# Side-chain swaps in a minibinder against a blue copper protein

The target was a blue (type 1) copper domain-containing protein from Nitrososphaerota.

Target sequence, possibly one domain of the protein: MVVVSEPTTIVEPEPEAEPEPEAEPEPEAEPEPEAEPEPEAETSPMTLTISIPKGVGVPGCEETNECYSPYEISVAVGTTVTWINDDIAAHTVTSGNFPEHDGLFDSSIFMSGETFEITFSDARTFDYYCFVHPWMAGTVNVE

Starting sequence of the 70-residue minibinder: QRLYTYYFEFFKKDGNWRKLKYNITKSLAEEIAETLKEFAKKNPEYGFEIFDKEKGEIVYAYSKNYKYLR

Predicted starting complex, target first:
């Protein structure tokens, strides 16, 4: 569909026998141009930040996938992803699925306000977790 | 405030794990050990041990269903 807003835009042939109506500006009302945020969202930024939010050092965030925020991201090869520990507890970003560490990356323990950063060079999916707080998990898809 | 070197090892009967090395305070190591112990109590297929490099010995360990790591 080349209509950047929605293949559903189809106004031409409406036989307004009596257009009561629709004058309901339904459609474009708010110019679906929402259209646009997507194109920019599609081009992966070369940098991206993932937060470890306040309060995730106790269980609960995993029920809504909010222990790392965003929980799952997709980025292009070459993107640098930065984790920032916005919590007061210490955390890690350890590749693998707890308790297994697959050896691909590990931030070590980093404290409130500190960061860890990876530039991804391989197109694949990376699962990761916090080894201190095993309920915390996230995923980076590198494409 | 003094940093010590700890090696963390997690195990499961059929799992392979690597040791993770961290330089942290003793109080943080104790906090981590308690968190991991509570996790392993609820997930009895897992265990852990924490080796203190300076003492040359395991200083924290827990496993409900497995013998102690060798």
């Amino acid at each position: 569909m080349v209509v950047v807003s929605e293949p559903t835009t189809i106004v031409e042939p409406e036989p307004e026998a009596e257009p009561e109506p629709e004058a309901e500006p339904e459609p474009e009302a708010e110019p679906e141009p929402e259209a646009e945020p997507e194109p920019e969202a599609e081009t992966s930024p070369m940098t991206l930040t993932i937060s470890i939010p306040k309060g995730v050092g106790v269980p609960g965030c995993e029920e809504t996938n909010e222990c790392y925020s965003p929980y799952e991201i997709s980025v292009a090869v070459g993107t640098t992803v930065t984790w920032i520990n916005d919590d007061i507890a210490a955390h890690t970003v350890t590749s693998g699925n707890f308790p297994e560490h697959d050896g691909l990356f590990d931030s070590s323990i980093f404290m409130s306000g500190e960061t860890f950063e990876i530039t991804f060079s391989d197109a694949r999916t990376f699962d990761y977790y916090c080894f201190v707080h095993p309920w915390m998990a996230g995923t980076v898809n590198v494409e | 405030q003094r940093l010590y070197t700890y090696y963390f090892e997690f195990f499961k009967k059929d799992g392979n794990w690597r040791k993770l090395k961290y330089n942290i305070t003793k109080s943080l190591a104790e906090e981590i050990a308690e968190t991991l112990k509570e996790f392993a109590k609820k997930n009895p297929e897992y265990g852990f041990e924490i080796f203190d490099k300076e003492k040359g010995e395991i200083v924290y360990a827990y496993s409900k269903n497995y013998k102690y790591l060798r």

All structures and binding changes here came from a computational model's assessment of predicted interfaces, and none was measured.

Candidate 1. With p.Leu28Arg, predicted affinity fell relative to the starting design, which remained the incumbent. Leu28, on the binder's helix, had rested against the target's Ala90 and Ile109, whereas the arginine variant could not be placed with confidence. A long, charged side chain probably suited this small nonpolar patch poorly, since burying a charge means stripping away its water.

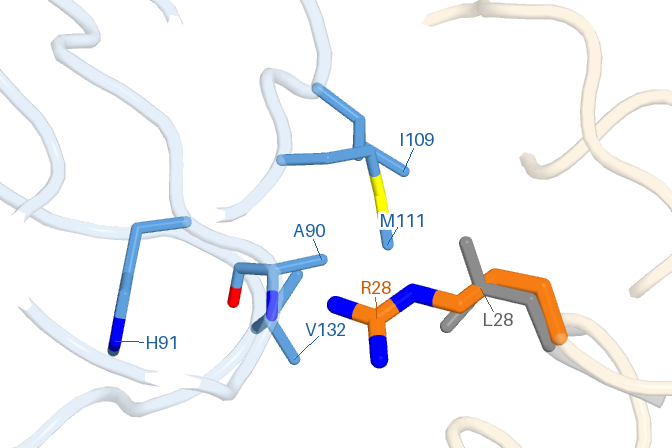
The p.Leu28Arg variant overlaid on the earlier pose, with the old side chain in gray, the new one in orange and target residues, including Ala90 and Ile109, in blue. Here and below, any dashes link polar atoms that lie close in one sampled model; the discussion ignores those that don't recur across predictions.

Candidate 2. The pair p.Phe10Arg + p.Lys21Thr left predicted binding about the same and was not kept. On the binder's first strand, Phe10 had touched the target's Phe98, Pro99 and Phe131. Arginine retained Pro99 and formed a salt bridge with target Glu100, as did binder Arg18. These charge pairs may have offset the lost packing and a lost hydrogen bond from binder Tyr22 to target Asp106. Position 21 made no steady contact with either side chain.

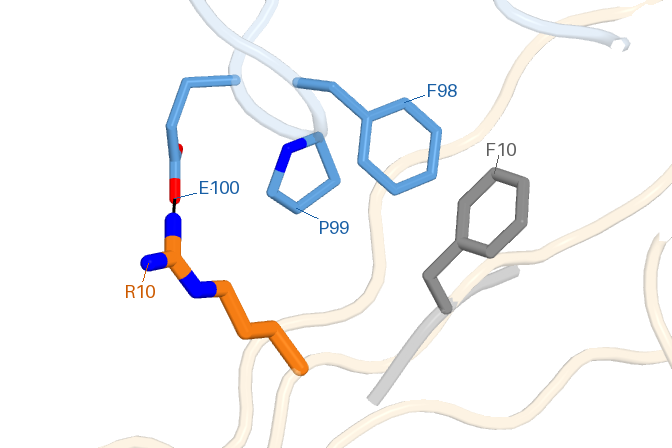
The p.Phe10Arg swap beside target Phe98, Pro99 and Glu100, with the old binder overlaid on the new pose.

Candidate 3. Combining p.Phe10Leu + p.Leu36Asp weakened the modelled interaction, and no reliable pose emerged. Leu36, on the binder's helix, had only grazed the target's Phe131, Val132 and Pro134, but aspartate would bring a charge close to those nonpolar groups. Leucine at position 10 also offered less surface than phenylalanine to target Phe98 and Pro99. Either swap could have been responsible.

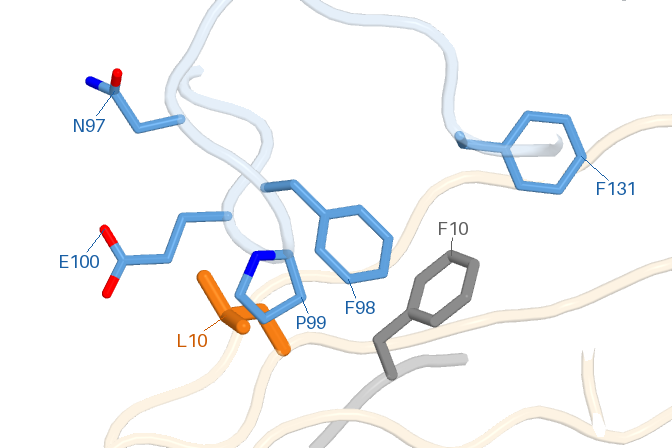
The p.Phe10Leu swap overlaid on the earlier pose, near target Phe98, Pro99 and Phe131.

Candidate 4. A binder carrying p.Phe8Leu + p.Leu28Phe was predicted to bind more weakly. In the incumbent, Phe8 on the first strand had met target Phe131, and Leu28 had met target Ala90 and Ile109. Both positions stayed hydrophobic, suggesting a problem of shape, but the variant's placement was too uncertain to show where.

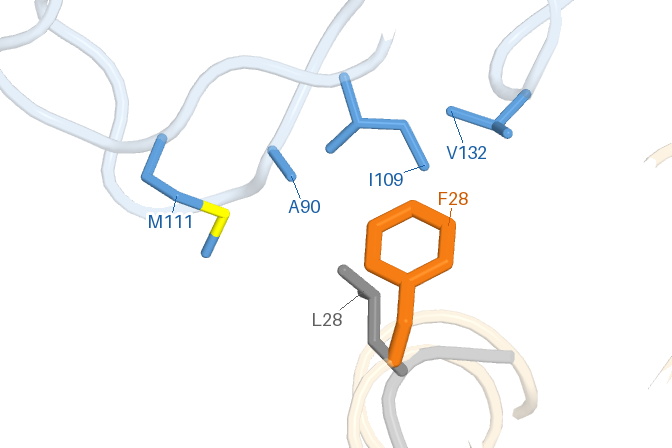
The p.Leu28Phe swap among target Ala90, Ile109, Met111 and Val132.

Candidate 5. With p.Arg18Ser, predicted affinity rose sharply, and this candidate became the incumbent. Arg18, in a binder loop, had merely brushed the target's His101, Asp102 and Gly103. Serine lay against target Glu100 and hydrogen-bonded to the backbone of target Pro99 through both its own backbone and its side chain. The small residue probably let the loop approach closely enough for these bonds, outweighing binder Trp17's lost packing against Glu100.

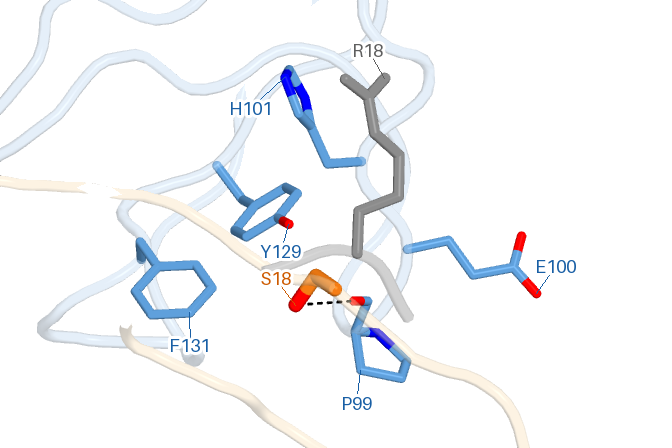
The p.Arg18Ser swap near target Pro99, Glu100 and His101, with the old binder overlaid on the new pose.

Candidate 6. Predicted binding was weaker for p.Trp17Thr + p.Tyr22Leu. Tyr22, on the binder's second strand, had hydrogen-bonded to target Asp106 and leaned against Asp106, Ser108 and Ile109. Leucine reached only Ile109, and binder Leu20 lost contact with target His101. Loop position 17 was marginal to the interface before and after, so the missing tyrosine seemed the likelier cause.

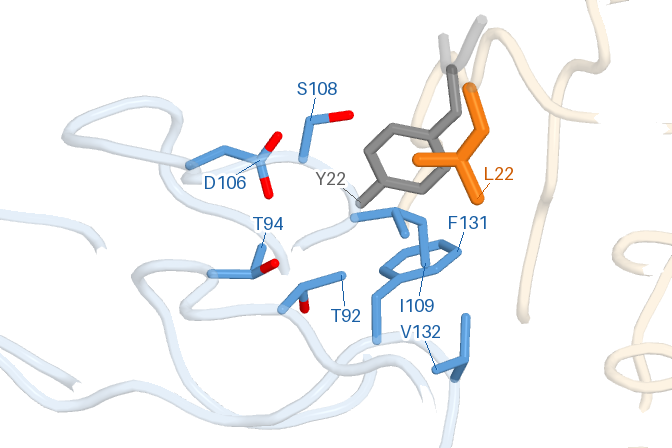
The p.Tyr22Leu swap facing target Asp106, Ser108, Ile109 and Phe131.

Candidate 7. The swaps p.Lys12Val + p.Tyr22Lys made the modelled interaction much weaker, leaving no trustworthy pose. Lys12, on the binder's first strand, had lain against target Pro99, which a short valine might not reach. At position 22, a flexible, charged lysine was probably a poor substitute for a flat ring over target Ser108 and Ile109, even with the target's acidic Asp106 nearby.

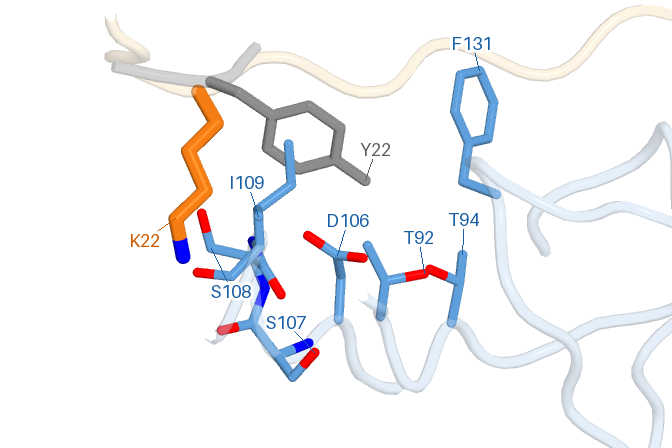
The p.Tyr22Lys swap overlaid on the earlier pose, near target Asp106, Ser108 and Ile109.

Candidate 8. On its own, p.Phe10Pro lowered predicted affinity. Proline kept phenylalanine's contacts with target Phe98 and Phe131 and exchanged Pro134 for Pro99. Elsewhere, however, binder Ser18 lost its hydrogen bonds to target Pro99, and binder Leu28 parted from target Ala90. Proline restricts the backbone and lacks an amide hydrogen, so in this sequence it may have altered how the strand presented the neighboring loop.

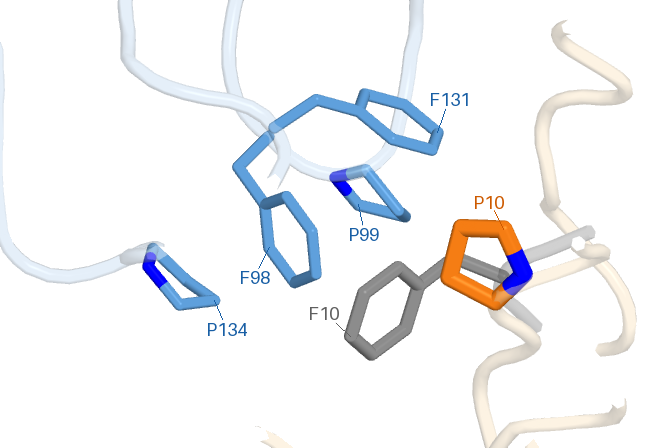
The p.Phe10Pro swap beside target Phe98, Pro99, Phe131 and Pro134.

Candidate 9. The p.Tyr22Met + p.Phe39Ile variant was predicted to bind far more weakly and could not be positioned reliably. It lacked both the tyrosine that had engaged target Asp106, Ser108 and Ile109 and the helix phenylalanine that had touched target Phe98, Pro134 and Trp135. Removing broad aromatic surfaces at separate sites plausibly cost too much packing, though each swap's share was unknown.

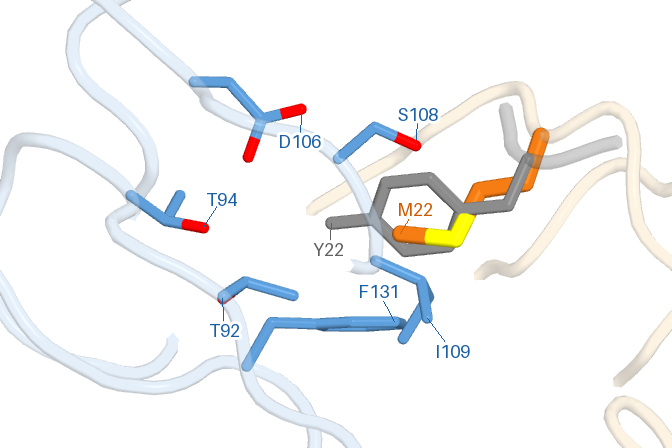
The p.Tyr22Met swap near target Asp106, Ser108, Ile109 and Phe131.

Candidate 10. With p.Trp17Asn + p.Tyr22Leu, the modelled interaction got weaker. Leucine again held target Ile109 while giving up Asp106 and Ser108, and binder Asn17 only skimmed target Pro99. Binder Leu20 lost target His101, and the bond between the backbones of binder Ser18 and target Pro99 disappeared. The resemblance to candidate 6 pointed toward Leu22, although both candidates had also removed Trp17.

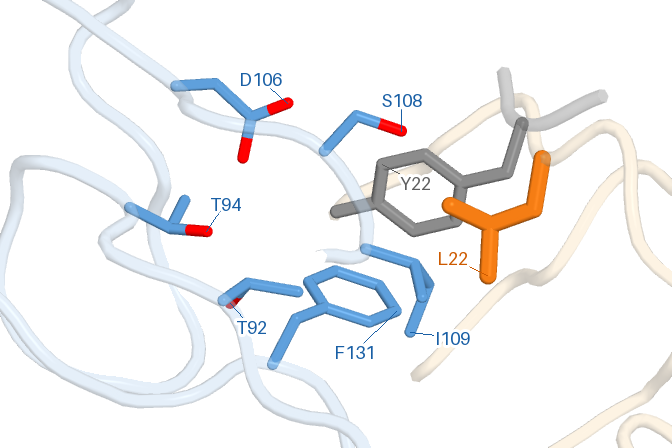
The p.Tyr22Leu swap with target Thr92, Asp106, Ser108 and Ile109.

Candidate 11. The p.Trp17Tyr + p.Tyr22Phe variant was predicted to bind more tightly, and both swaps joined Ser18 in the incumbent. In a shifted pose, binder Tyr17 settled against target Pro99 and Glu100, which tryptophan had hardly reached. Binder Phe22 gave up the hydrogen bond to target Asp106 but kept Ser108 and Ile109 and added Thr92 and Phe131, suggesting that the ring mattered more than the hydroxyl. Binder Ser18 lost its backbone-to-backbone bond with target Pro99 and gained a bond to the backbone of target His101. Neither swap could be credited alone.

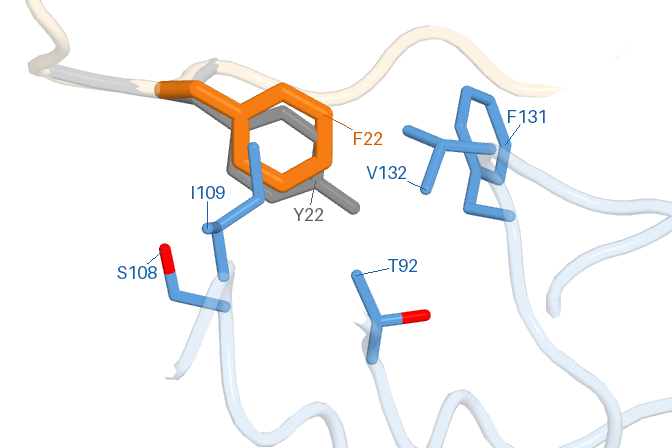
The p.Tyr22Phe swap near target Thr92, Ser108, Ile109 and Phe131, with the old binder overlaid on the new pose.

Candidate 12. For p.Phe8Ile + p.Phe10Pro, predicted binding was stronger, and both swaps were carried forward. Binder Ile8 preserved the contact with target Phe131, while Pro10 met target Phe98, Pro99 and Phe131, letting go of Pro134. The pose shifted again: binder Ser18 regained its backbone bond to target Pro99, and binder Leu28 moved from target Met111 to Ile109, although binder Leu20 and Phe22 lost target His101 and Thr92, respectively. Proline had been unfavorable in candidate 8, so its fit may have depended on Ile8 or on the swaps at positions 17 and 22.

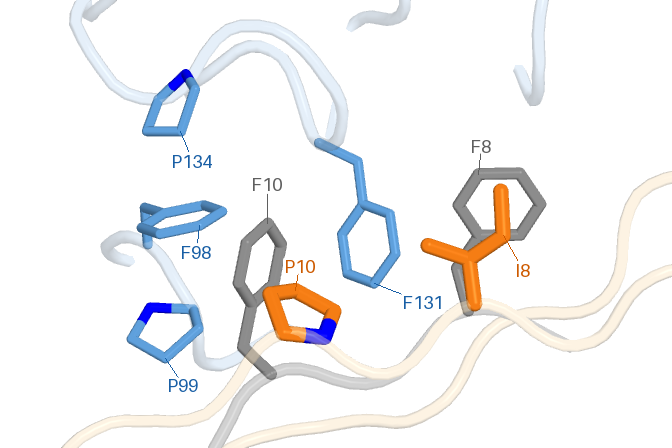
The p.Phe8Ile + p.Phe10Pro swaps beside target Phe98, Pro99, Phe131 and Pro134.

Candidate 13. After p.Ser18Tyr + p.Phe22Met, predicted affinity fell steeply. Binder Tyr18 touched target His101 and Phe131 in an altered pose but lacked serine's hydrogen bonds to the target backbone. Binder Met22 kept only target Ile109, dropping Ser108 and Phe131, and binder Leu28 slipped off Ile109. The new packing, including binder Leu36 against target Val132, apparently could not replace what had gone.

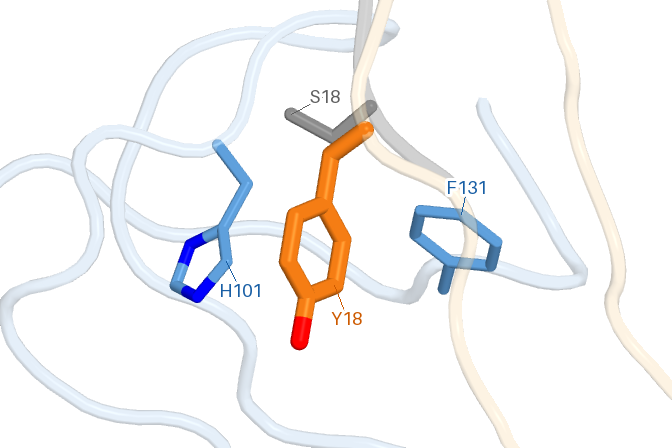
The p.Ser18Tyr swap near target His101 and Phe131, with the old binder overlaid on the new pose.

Candidate 14. The single swap p.Ile8Trp greatly weakened the modelled interaction. Tryptophan retained target Phe131 and reached target Phe98, as did binder Phe39. Yet the pose moved, and binder Pro10 lost its hold on target Phe98, Pro99 and Phe131. The bulky ring seemed to have gained its contact by crowding a strand neighbor off the surface.

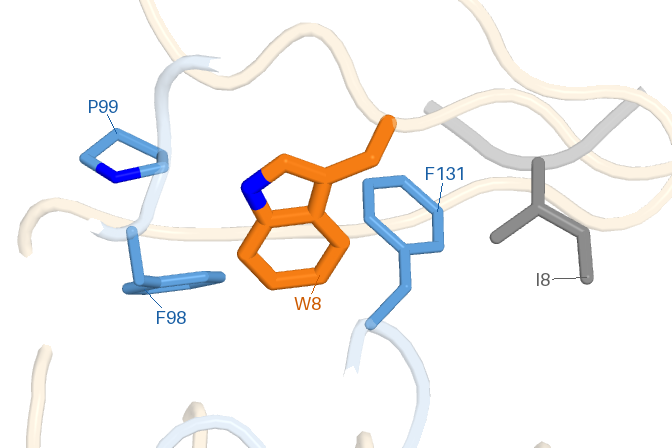
The p.Ile8Trp swap near target Phe98, Pro99 and Phe131, with the old binder overlaid on the new pose.

Candidate 15. With p.Asn16Asp + p.Tyr46Phe, predicted affinity was essentially unchanged, and the incumbent stayed. On the binder's third strand, Phe46 covered target Phe98 and Pro99 as tyrosine had, suggesting that the hydroxyl was dispensable. In the binder's loop, Asp16 added contact with target Pro99 but put a negative charge near target Glu100. Together with contacts exchanged elsewhere, these effects may have cancelled out.

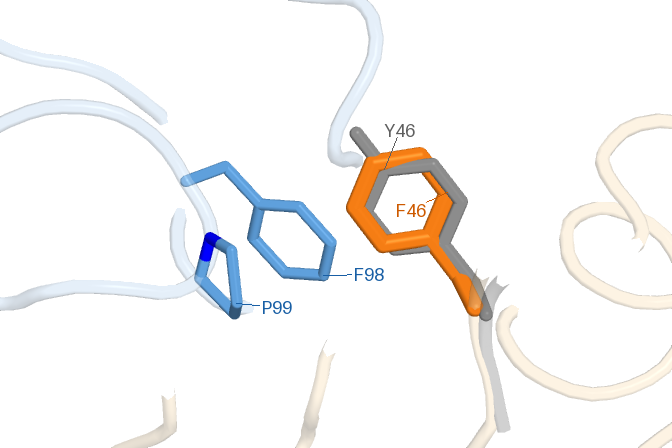
The p.Tyr46Phe swap beside target Phe98 and Pro99.

Candidate 16. Predicted binding was far weaker with p.Ser18Gln + p.Ile32Arg, and the complex had no dependable pose. Ile32, on the binder's helix, had sat against target Val132, an unlikely partner for a charged arginine. Glutamine can form hydrogen bonds, but it may have been too long to reproduce serine's close fit to the backbone of target Pro99 and His101.

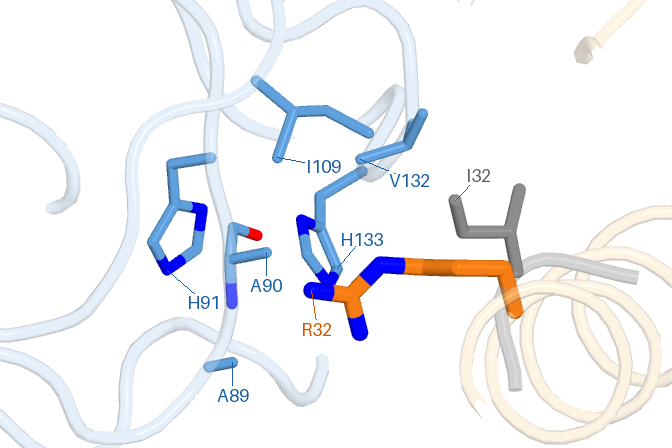
The p.Ile32Arg swap overlaid on the earlier pose, near target Ala90, Ile109, Val132 and His133.

Candidate 17. The combination p.Phe39Met + p.Tyr46Trp brought a large fall in predicted affinity. The local contacts did not explain it: binder Met39 kept target Pro134 and added Trp135, while binder Trp46 still met target Phe98 and Pro99. The cost may instead have come from a shift in pose. Although binder Tyr17 gained target Glu100, binder Asn16 lost it, and target Pro99 lost both its contact with binder Lys12 and its backbone bond to binder Ser18.

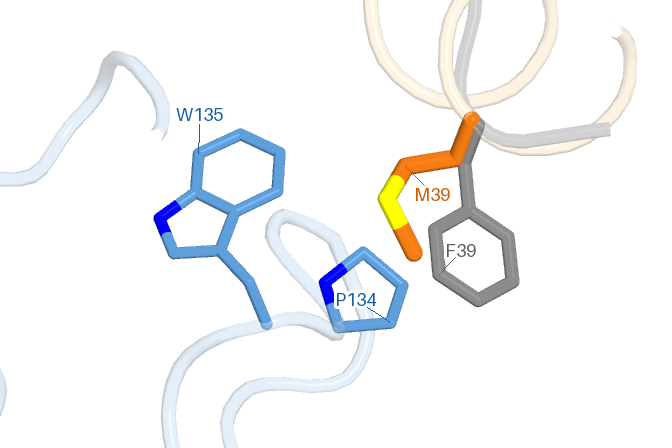
The p.Phe39Met swap near target Pro134 and Trp135, with the old binder overlaid on the new pose.

Candidate 18. With p.Asn16Tyr + p.Phe22Tyr, the design was predicted to bind more weakly. Binder position 16 still touched target Glu100, position 22 still met target Ser108, Ile109 and Phe131, and binder Leu20 gained target His101. The restored hydroxyl at position 22 did not recover its bond to target Asp106, but the contacts offered no clear reason for the decline.

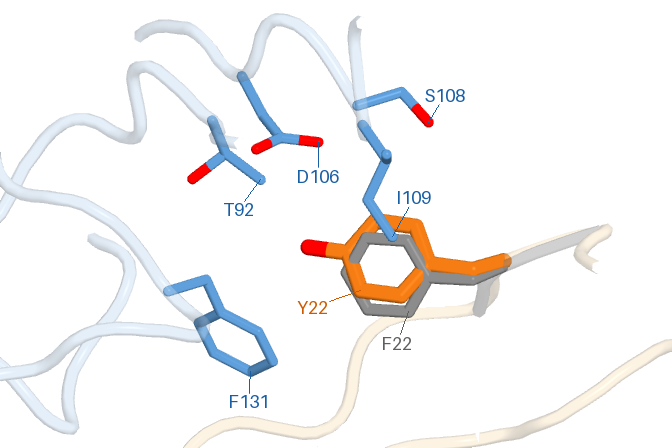
The p.Phe22Tyr swap facing target Asp106, Ser108, Ile109 and Phe131.

The best design overall was candidate 12, which carried p.Phe8Ile + p.Phe10Pro + p.Trp17Tyr + p.Arg18Ser + p.Tyr22Phe. Its interface was modelled with confidence, and its predicted binding was far stronger than that of the starting design.

Final sequence: QRLYTYYIEPFKKDGNYSKLKFNITKSLAEEIAETLKEFAKKNPEYGFEIFDKEKGEIVYAYSKNYKYLR

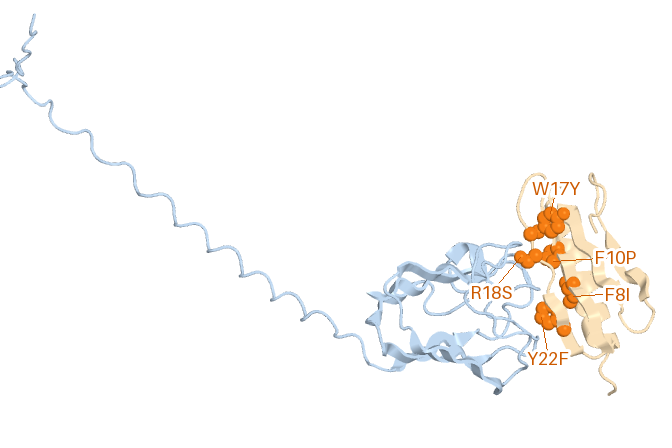
The whole final complex, with the target in pale blue, the binder in pale orange and the side chains that differ from the start as orange spheres.

Taken together, the predictions favored a binder that covered the target's nonpolar loop residues and hydrogen-bonded to the adjacent backbone. The clearest preference was for a small serine at binder position 18, bonding to target Pro99 and His101. Position 22 did best with an aromatic ring over target Ser108, Ile109 and Phe131, particularly phenylalanine accompanied by binder Tyr17, though it was never changed alone. Binder Ile8 and Pro10 were favored as a pair against the patch formed by target Phe98, Pro99 and Phe131. Along the binder's helix, the preferred side chains were hydrophobic: Leu28 against target Ala90 and Ile109, Ile32 against target Val132, and Leu36 and Phe39 against target Pro134. Either tyrosine or phenylalanine appeared to serve at binder position 46, beside target Phe98 and Pro99.

The predictions disfavored arginine at binder position 28 and tryptophan at position 8. Paired swaps also argued, less directly, against charges at 32 and 36, large residues at 18 and loss of the rings at 22 and 39. Several swaps kept their own contacts while others vanished nearby, so the favored side chains were those that fitted their patch and also left the loop around binder Ser18 bonded to the target.